On the thioredoxin of Halyomorpha halys, the binder covers a largely nonpolar surface formed by two helices and the loops beside them. The binder is a 72-residue miniprotein that lays two helices of its own across this surface and runs a loop along its edge. All structures and changes in binding described here come from computation, not experiment.

Target sequence: MVMHDIAYGEQLVELVYSSWNKLICFYFCAIWAVPCELIDPYVDVFITLFPDVLFVRIYTHYTPHLVPQEVRRVPTFQFTYNLIRVGGFEGNSPRKLVDHLYQLSRDPFTPVVTTEY

Starting binder sequence: MKSYKEISEELKEVKEKIKELKKNGKFDEAIELAKKTAADFDKQNNPGFVSVKAPKVAARRAESGDYSLSSR

In silico complex, binder last:
Amino acid sequence: MVMHDIAYGEQLVELVYSSWNKLICFYFCAIWAVPCELIDPYVDVFITLFPDVLFVRIYTHYTPHLVPQEVRRVPTFQFTYNLIRVGGFEGNSPRKLVDHLYQLSRDPFTPVVTTEY
Amino acid sequence: MKSYKEISEELKEVKEKIKELKKNGKFDEAIELAKKTAADFDKQNNPGFVSVKAPKVAARRAESGDYSLSSR
Repeated sequence: MVMHDIAYGEQLVELVYSSWNKLICFYFCAIWAVPCELIDPYVDVFITLFPDVLFVRIYTHYTPHLVPQEVRRVPTFQFTYNLIRVGGFEGNSPRKLVDHLYQLSRDPFTPVVTTEY
Repeated sequence: MKSYKEISEELKEVKEKIKELKKNGKFDEAIELAKKTAADFDKQNNPGFVSVKAPKVAARRAESGDYSLSSR
């Protein structure tokens, strides 16, 4: 699978409704932000590992109207299943990302358990 | 602290190993490799982020004393 870069709202709506019964991972990022730069290679690996997950990248500077108000920092990951928010976190933590992907792929309606180190 | 280039080079090998494990039906092993690789990053780095509203100023003002825009 590949990352879906969103340029306008109709594209997002079409993508979401064409991907019913799929976990969607929204990746809110900015190209100038070092924390996003550092997690990008991990996101690329995880796309390979979770081909049934729909990965959607939204650049907060290019399409700010598509960014929910509660998204205040980048990177932020939000997860939905059939329009229901089922998880999310802030910060460049590949561990939280893979835990969310793995657990929500198995059961999208059970809260993610993240081991604190 | 690893740079983007160092991370990218290390993850090329991890990505290829994951592809091979999946091809051989070893998904559990691919997940464990991904989790271990991710945990290594988290142990070496505090989770980083920048503000959406003024992220360029906050991220790039390390050389100035402008404390009104930076938490550093």

Each trial makes a few mutations in the incumbent, the best design so far, and is compared with it. Mutations are always in the binder; residues in three-letter form belong to the target unless marked as the binder's.

Trial 1 changes tyrosine 4 to phenylalanine, lysine 22 to methionine and phenylalanine 41 to isoleucine. Predicted affinity is lower. In the binder's second helix, the ring at 41 touches Leu38, Tyr42, Asn92 and Pro94, whereas isoleucine reaches only Tyr42, a plausible source of the loss. In the first helix, position 4 keeps its contacts, while 22 gives up a hydrogen bond to the Thr48 backbone.

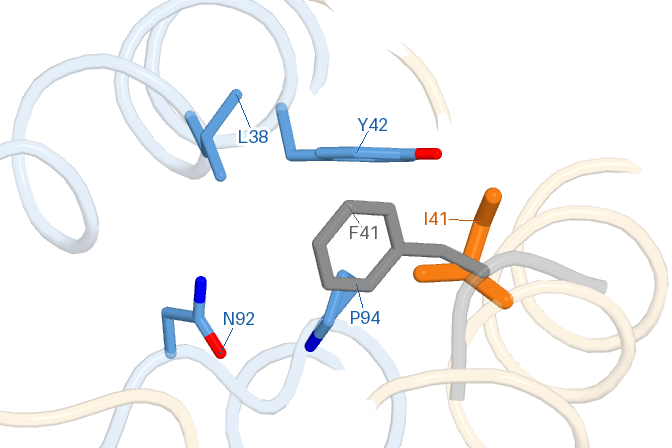
Phenylalanine 41 to isoleucine near Leu38, Tyr42, Asn92 and Pro94, with the old side chain gray, the new one orange and the target's residues blue. These views use one predicted model apiece and draw its polar contacts as dashes; the text goes by what most predictions agree on, which may be fewer bonds.

Trial 2 combines lysine 19 to asparagine with alanine 30 to isoleucine, and predicted affinity falls. Isoleucine packs against Leu49, but the short asparagine leaves Thr48. The binder's Lys15 also loses its salt bridge to Asp44, and its Lys22 releases Thr48 and Leu49. The added packing seems not to repay this loosening of the first helix.

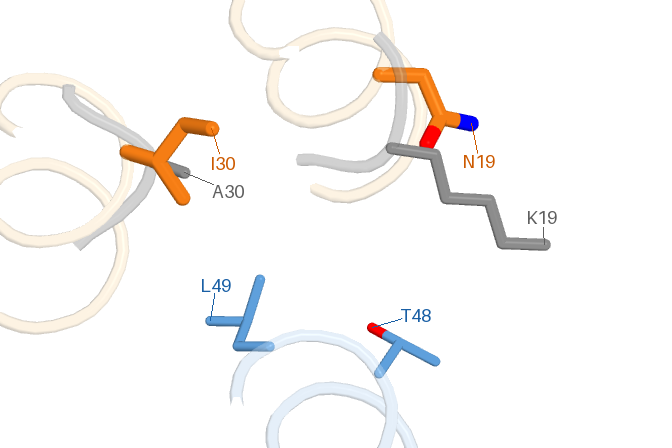
Alanine 30 to isoleucine and lysine 19 to asparagine, with Thr48 and Leu49.

Trial 3 changes serine 3 to asparagine and leucine 11 to methionine. Predicted affinity is higher, and this design becomes the incumbent. Position 3 only grazes Leu38 either way. Methionine meets Pro41, Tyr42 and Val45, as leucine did, and the binder's Lys15 now also touches Val45. A flexible, unbranched chain may fit this patch better, though the contacts hardly explain the gain.

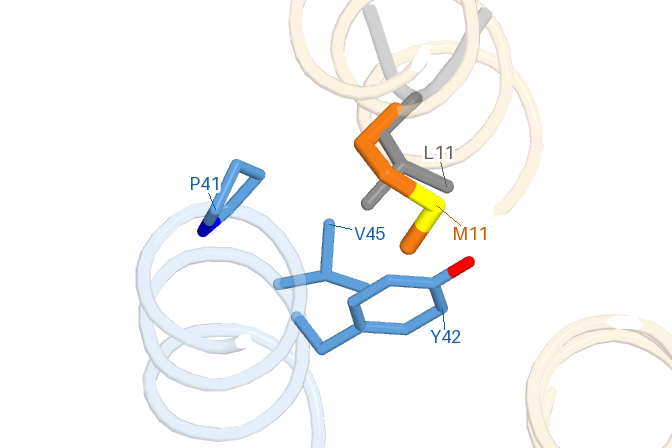
Leucine 11 to methionine beside Pro41, Tyr42 and Val45.

In trial 4, the mutations are methionine 11 to leucine, lysine 15 to phenylalanine and phenylalanine 49 to leucine. Predicted affinity drops. The new ring at 15 lies against Pro41, Tyr42 and Val45 but cannot pair with Asp44, and leucine 11 retains only Tyr42. In the loop, leucine 49 keeps Arg73 and Gly91 and adds Glu90, so the first helix is the likelier culprit.

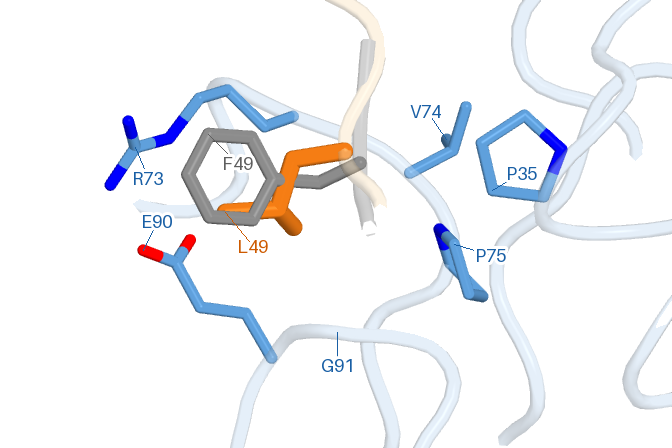
Phenylalanine 49 to leucine near Pro35, Arg73, Val74, Pro75, Glu90 and Gly91.

Trial 5 changes lysine 15 to leucine, lysine 35 to arginine and phenylalanine 41 to valine. The result is lower predicted affinity. Arginine trades contact with Tyr102 for a salt bridge to Asp99, but the bridge to Asp44 disappears, and valine cannot reach Leu38 or Asn92. Both losses echo earlier trials, although neither is isolated.

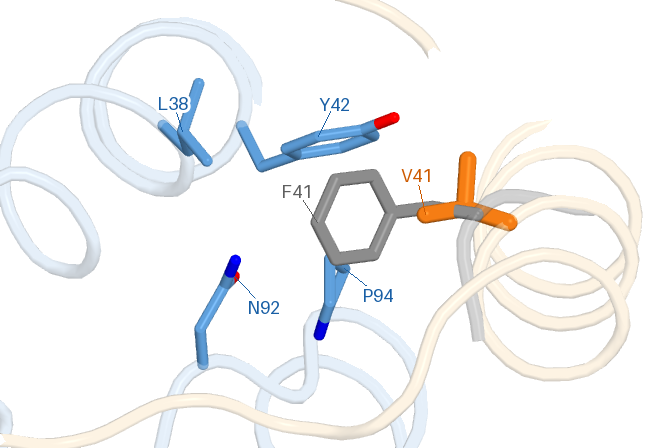
Phenylalanine 41 to valine among Leu38, Tyr42, Asn92 and Pro94.

Trial 6 changes methionine 1 to glutamine, isoleucine 18 to valine and lysine 22 to methionine. Predicted affinity rises, and all three mutations pass into the new incumbent. Position 1 makes no lasting contact, and valine settles against Leu49, which isoleucine only brushed. Methionine 22 exchanges a backbone hydrogen bond for packing on Thr48, Leu49 and Pro51. In trial 1 it reaches only Leu49, so its value may depend on the accompanying mutations.

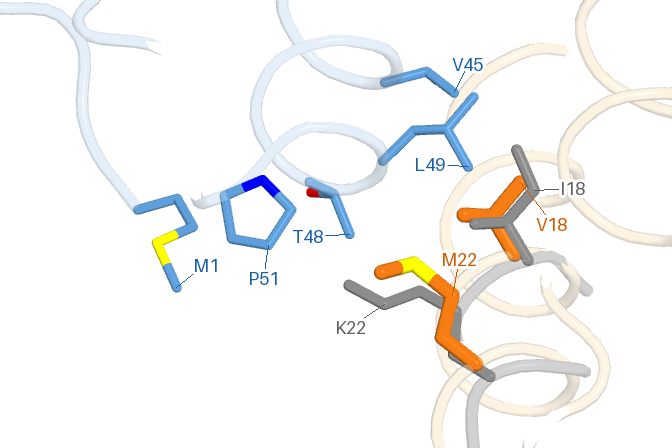
Lysine 22 to methionine and isoleucine 18 to valine, with the target's Met1, Val45, Thr48, Leu49 and Pro51.

Trial 7 brings threonine 37 to alanine, phenylalanine 49 to serine and proline 55 to asparagine. Predicted affinity is essentially unchanged, so the incumbent stays. Serine replaces the ring's packing on Arg73 and Gly91 with hydrogen bonds to Arg73, apparently an even exchange. Positions 37 and 55 make little or no contact before or after.

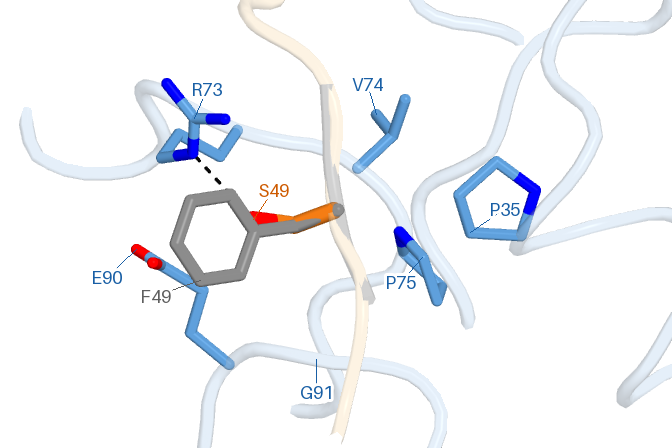
Phenylalanine 49 to serine near Pro35, Arg73, Val74, Pro75, Glu90 and Gly91.

With proline 47 to methionine, glycine 48 to lysine and glutamate 63 to arginine, trial 8 leaves predicted affinity about level. Methionine reaches Val34 and hydrogen bonds through its backbone to Asn92. Lysine keeps the main-chain pairing with Asn92 but loses glycine's other bond to it, and position 63 stays off the target. The loop seems to redistribute its contacts without net benefit.

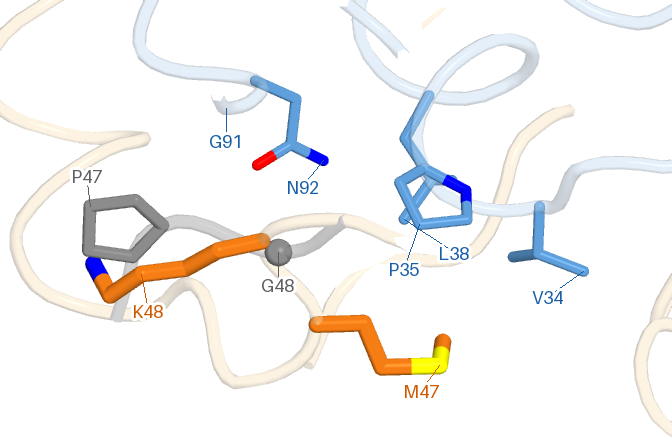
Glycine 48 to lysine and proline 47 to methionine, with Val34, Pro35, Leu38, Gly91 and Asn92.

Trial 9 changes lysine 15 to aspartate, valine 18 to phenylalanine and lysine 56 to leucine. Predicted affinity is far lower. Aspartate removes the salt bridge and brings negative charge to the position that paired with Asp44. The bulky ring at 18 adds Val45 but may displace its neighbors, since the binder's Met22 leaves Pro51. Position 56 loses Trp32.

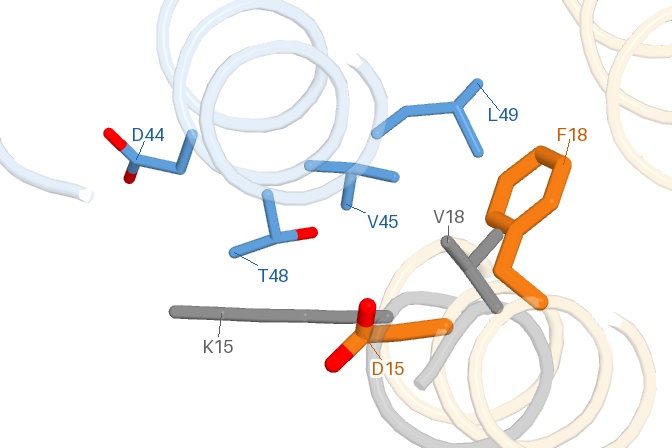
Lysine 15 to aspartate and valine 18 to phenylalanine, with Asp44, Val45, Thr48 and Leu49.

Trial 10 changes phenylalanine 49 to tyrosine, lysine 56 to leucine and alanine 59 to glutamine. Predicted affinity holds steady. Tyrosine preserves the ring's packing and adds a hydrogen bond to Arg73. In the third helix, glutamine picks up Trp32 as position 56 releases it. Because leucine 56 is tolerated here, positions 15 and 18 more likely explain trial 9.

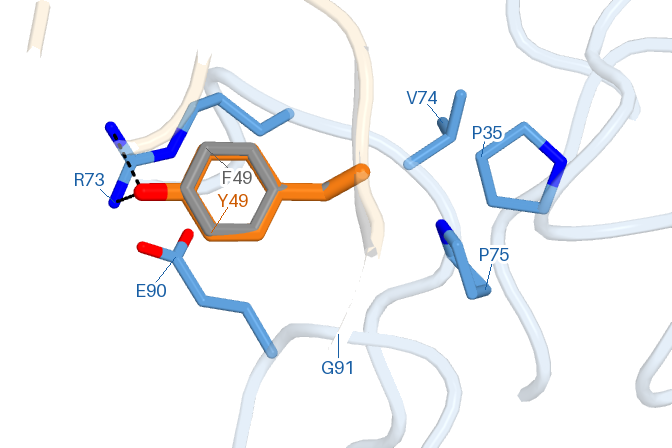
Phenylalanine 49 to tyrosine near Pro35, Arg73, Val74, Pro75, Glu90 and Gly91.

Trial 11 combines lysine 35 to glutamate, phenylalanine 49 to tyrosine and alanine 59 to serine. There is no clear change in predicted affinity. Tyrosine again bonds to Arg73, and serine makes no stable contact. Glutamate keeps Val98 and exchanges Tyr102 for Arg95, perhaps offsetting its approach to the like-charged Asp99.

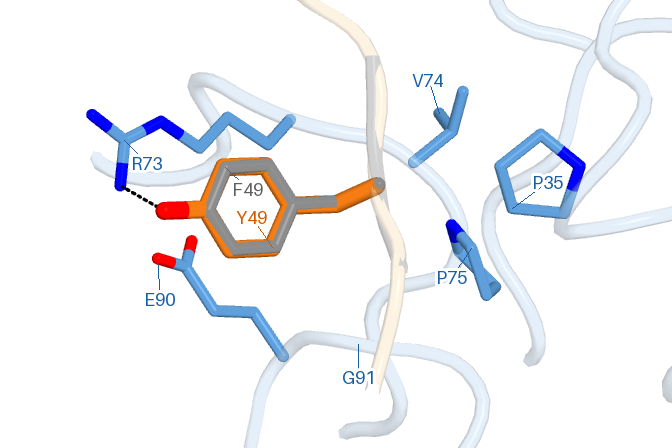
Phenylalanine 49 to tyrosine, with Pro35, Arg73, Val74, Pro75, Glu90 and Gly91.

In trial 12, the mutations are isoleucine 7 to tryptophan, alanine 34 to leucine and alanine 59 to isoleucine. Predicted affinity falls sharply. Isoleucine 7 packs on Leu38, Pro41 and Tyr42, whereas tryptophan merely skims Tyr42. Alanine 34 sits against Phe46; leucine adds Val45 and Leu49, but the binder's Lys35 loses Val98, suggesting that the extra bulk shifts the helix. Isoleucine 59 touches Trp32.

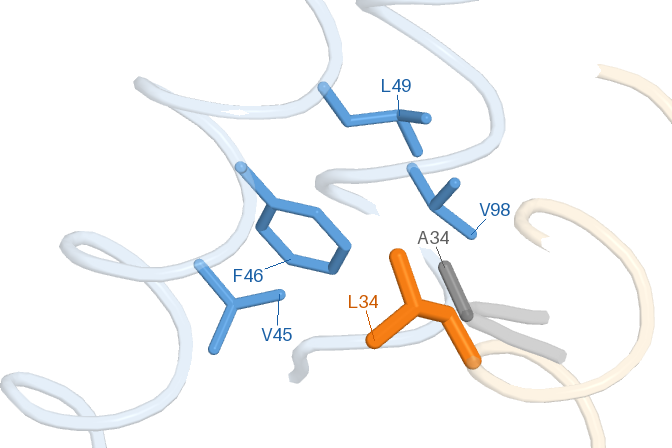
Alanine 34 to leucine among Val45, Phe46, Leu49 and Val98.

Trial 13 changes methionine 11 to phenylalanine, isoleucine 31 to valine and glutamate 63 to aspartate. Predicted affinity is much lower. The ring at 11 keeps methionine's partners, though it may be too rigid for the space. The shorter valine retains Leu49 and Tyr102 but loses Phe50, and position 63 remains out of contact. Either hydrophobic mutation could be responsible.

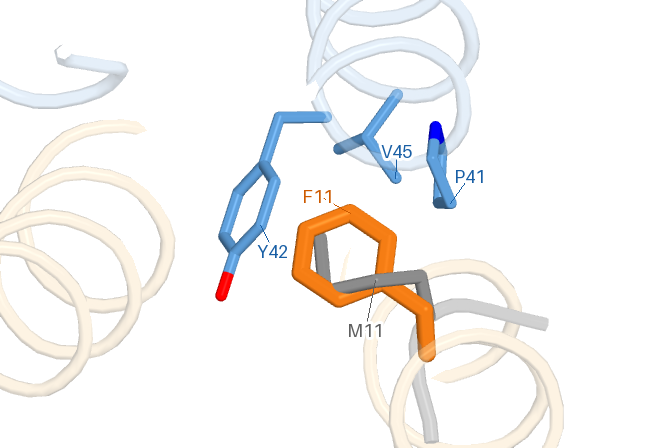
Methionine 11 to phenylalanine beside Pro41, Tyr42 and Val45.

Trial 14 pairs serine 8 to threonine with alanine 34 to glutamate, and predicted affinity drops steeply. Position 8 still only brushes Pro41. Glutamate puts a charge among the nonpolar Val45, Phe46 and Leu49, where shedding water is probably costly. The second helix also loses contact with Val98 and a hydrogen bond to the Arg95 backbone.

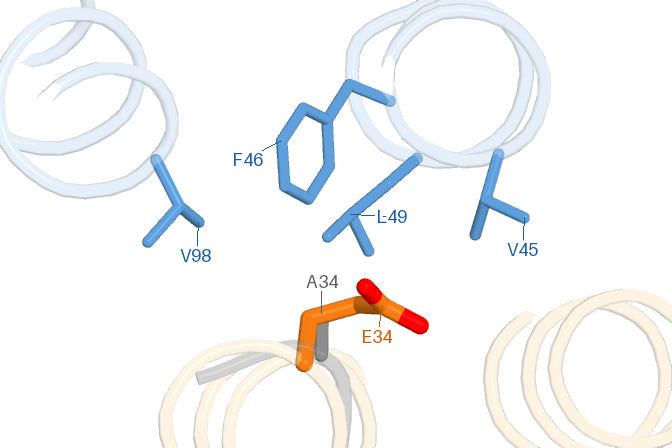
Alanine 34 to glutamate among Val45, Phe46, Leu49 and Val98.

Trial 15 changes isoleucine 31 to threonine and alanine 38 to leucine. The outcome is far lower predicted affinity. Small, polar threonine abandons Phe50 and Tyr102 and scarcely reaches Leu49. Leucine adds Tyr42 and Phe46 to alanine's contacts with Pro94 and Arg95, but may overfill a tight space.

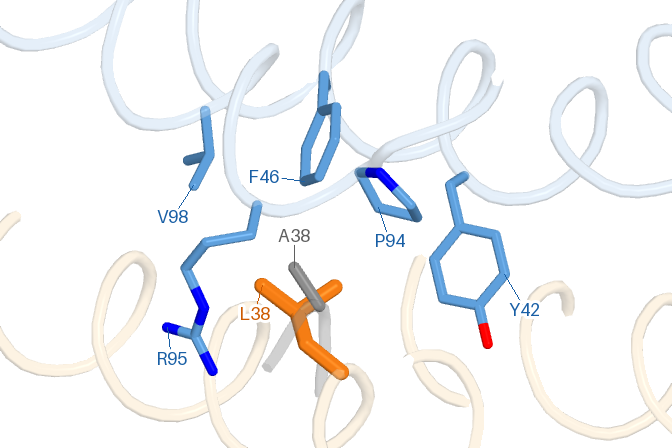
Alanine 38 to leucine near Tyr42, Phe46, Pro94, Arg95 and Val98.

Trial 16 changes methionine 22 to tyrosine and alanine 34 to isoleucine. Predicted affinity is lower. Tyrosine keeps Pro51 but loses Thr48 and Leu49. Isoleucine adds Val45 and Leu49, yet the binder's Asp42 loses its bond to the Arg95 backbone, as with leucine and glutamate at 34. More contacts need not mean a better fit.

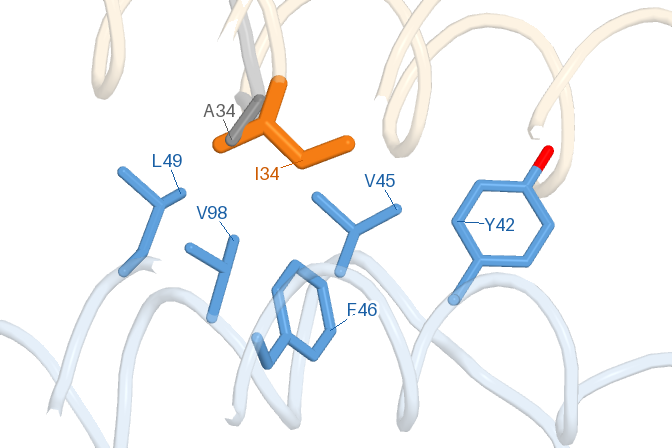
Alanine 34 to isoleucine among Tyr42, Val45, Phe46, Leu49 and Val98.

With aspartate 42 to glutamate and proline 47 to isoleucine, trial 17 gives much the same predicted affinity. The longer acid keeps the hydrogen bonds to Ser93 and Arg95, touches Pro94 and forms a salt bridge with Arg95. Isoleucine packs along Gly91, Asn92 and Ser93, where proline made only glancing contact. The contacts do not explain why these additions bring no gain.

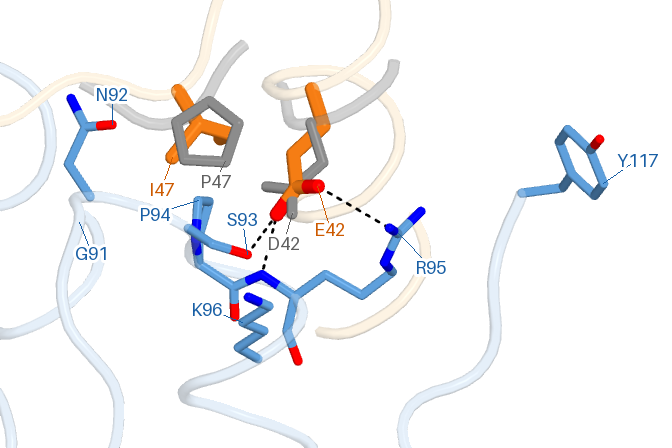
Aspartate 42 to glutamate and proline 47 to isoleucine, with Gly91, Asn92, Ser93, Pro94, Arg95, Lys96 and Tyr117.

Trial 18 pairs lysine 19 to isoleucine with proline 47 to isoleucine. Predicted affinity barely moves. Position 19 still rests on Thr48, suggesting that this contact needs no charge. Isoleucine 47 touches Gly91 and Ser93, while the binder's Asp42 loses its bond to the Arg95 backbone.

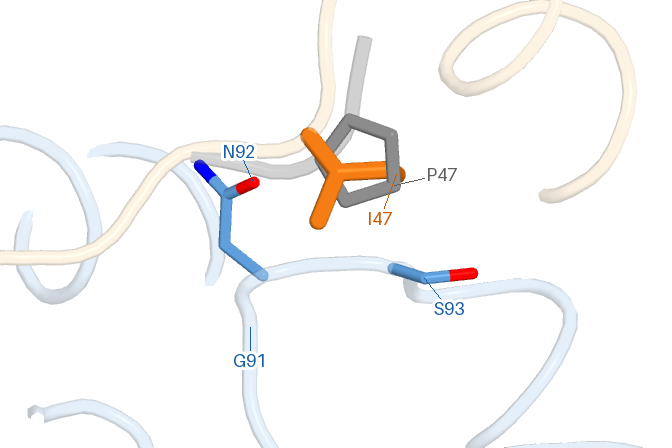
Proline 47 to isoleucine beside Gly91, Asn92 and Ser93.

Trial 19 changes valine 18 to isoleucine, alanine 59 to lysine and tyrosine 67 to phenylalanine. Predicted affinity stays about the same. Isoleucine packs on Leu49 as valine does, and lysine finds no partner. Position 67 leaves Pro35, and the bond to the Arg95 backbone again disappears, both apparently at little cost.

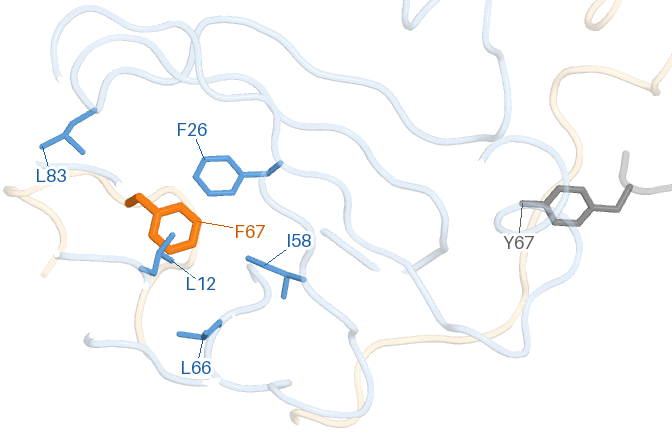
Tyrosine 67 to phenylalanine, with the old binder laid onto the new pose and the target's Leu12, Phe26, Ile58, Leu66 and Leu83 drawn.

The best design is the incumbent from trial 6, with a confidently modelled interface and far higher predicted affinity than the start. It carries methionine 1 to glutamine, serine 3 to asparagine, leucine 11 to methionine, isoleucine 18 to valine and lysine 22 to methionine.

Final binder sequence: QKNYKEISEEMKEVKEKVKELMKNGKFDEAIELAKKTAADFDKQNNPGFVSVKAPKVAARRAESGDYSLSSR

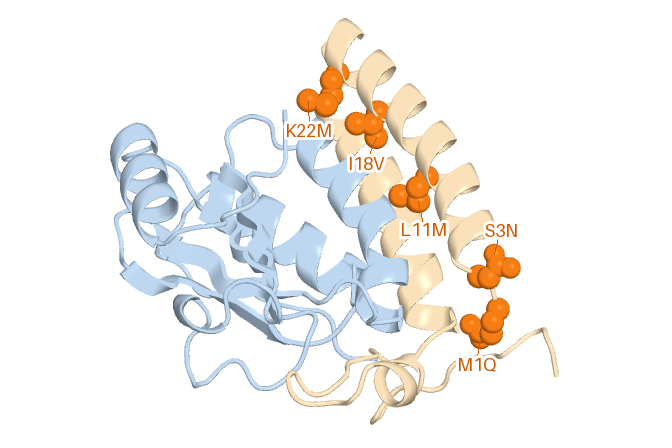
The final complex, with the target pale blue, the binder pale orange and side chains that differ from the start as orange spheres.

Since mutations are made in groups, the preferences at single positions are inferences. On the binder's first helix, the predictions favor isoleucine 7 and methionine 11 around Pro41 and Tyr42, lysine 15 opposite Asp44, valine or isoleucine 18 against Leu49, and methionine 22 reaching Pro51. On the second, they favor isoleucine 31 against Leu49, Phe50 and Tyr102, small alanines at 34 and 38, phenylalanine 41 spanning Leu38 to Pro94, and an acid at 42 beside Ser93 and Arg95.

The binder's loop pairs its backbone at 48, 50 and 52 with Asn92, Val74 and Arg72, and tolerates varied side chains at 47 and 49. The predictions argue against bulk or charge at 34, smaller residues at 31 and 41, loss of the positive charge at 15, and large rings at 7, 11, 18 and 22. Overall, they favor nonpolar side chains sized to the space available.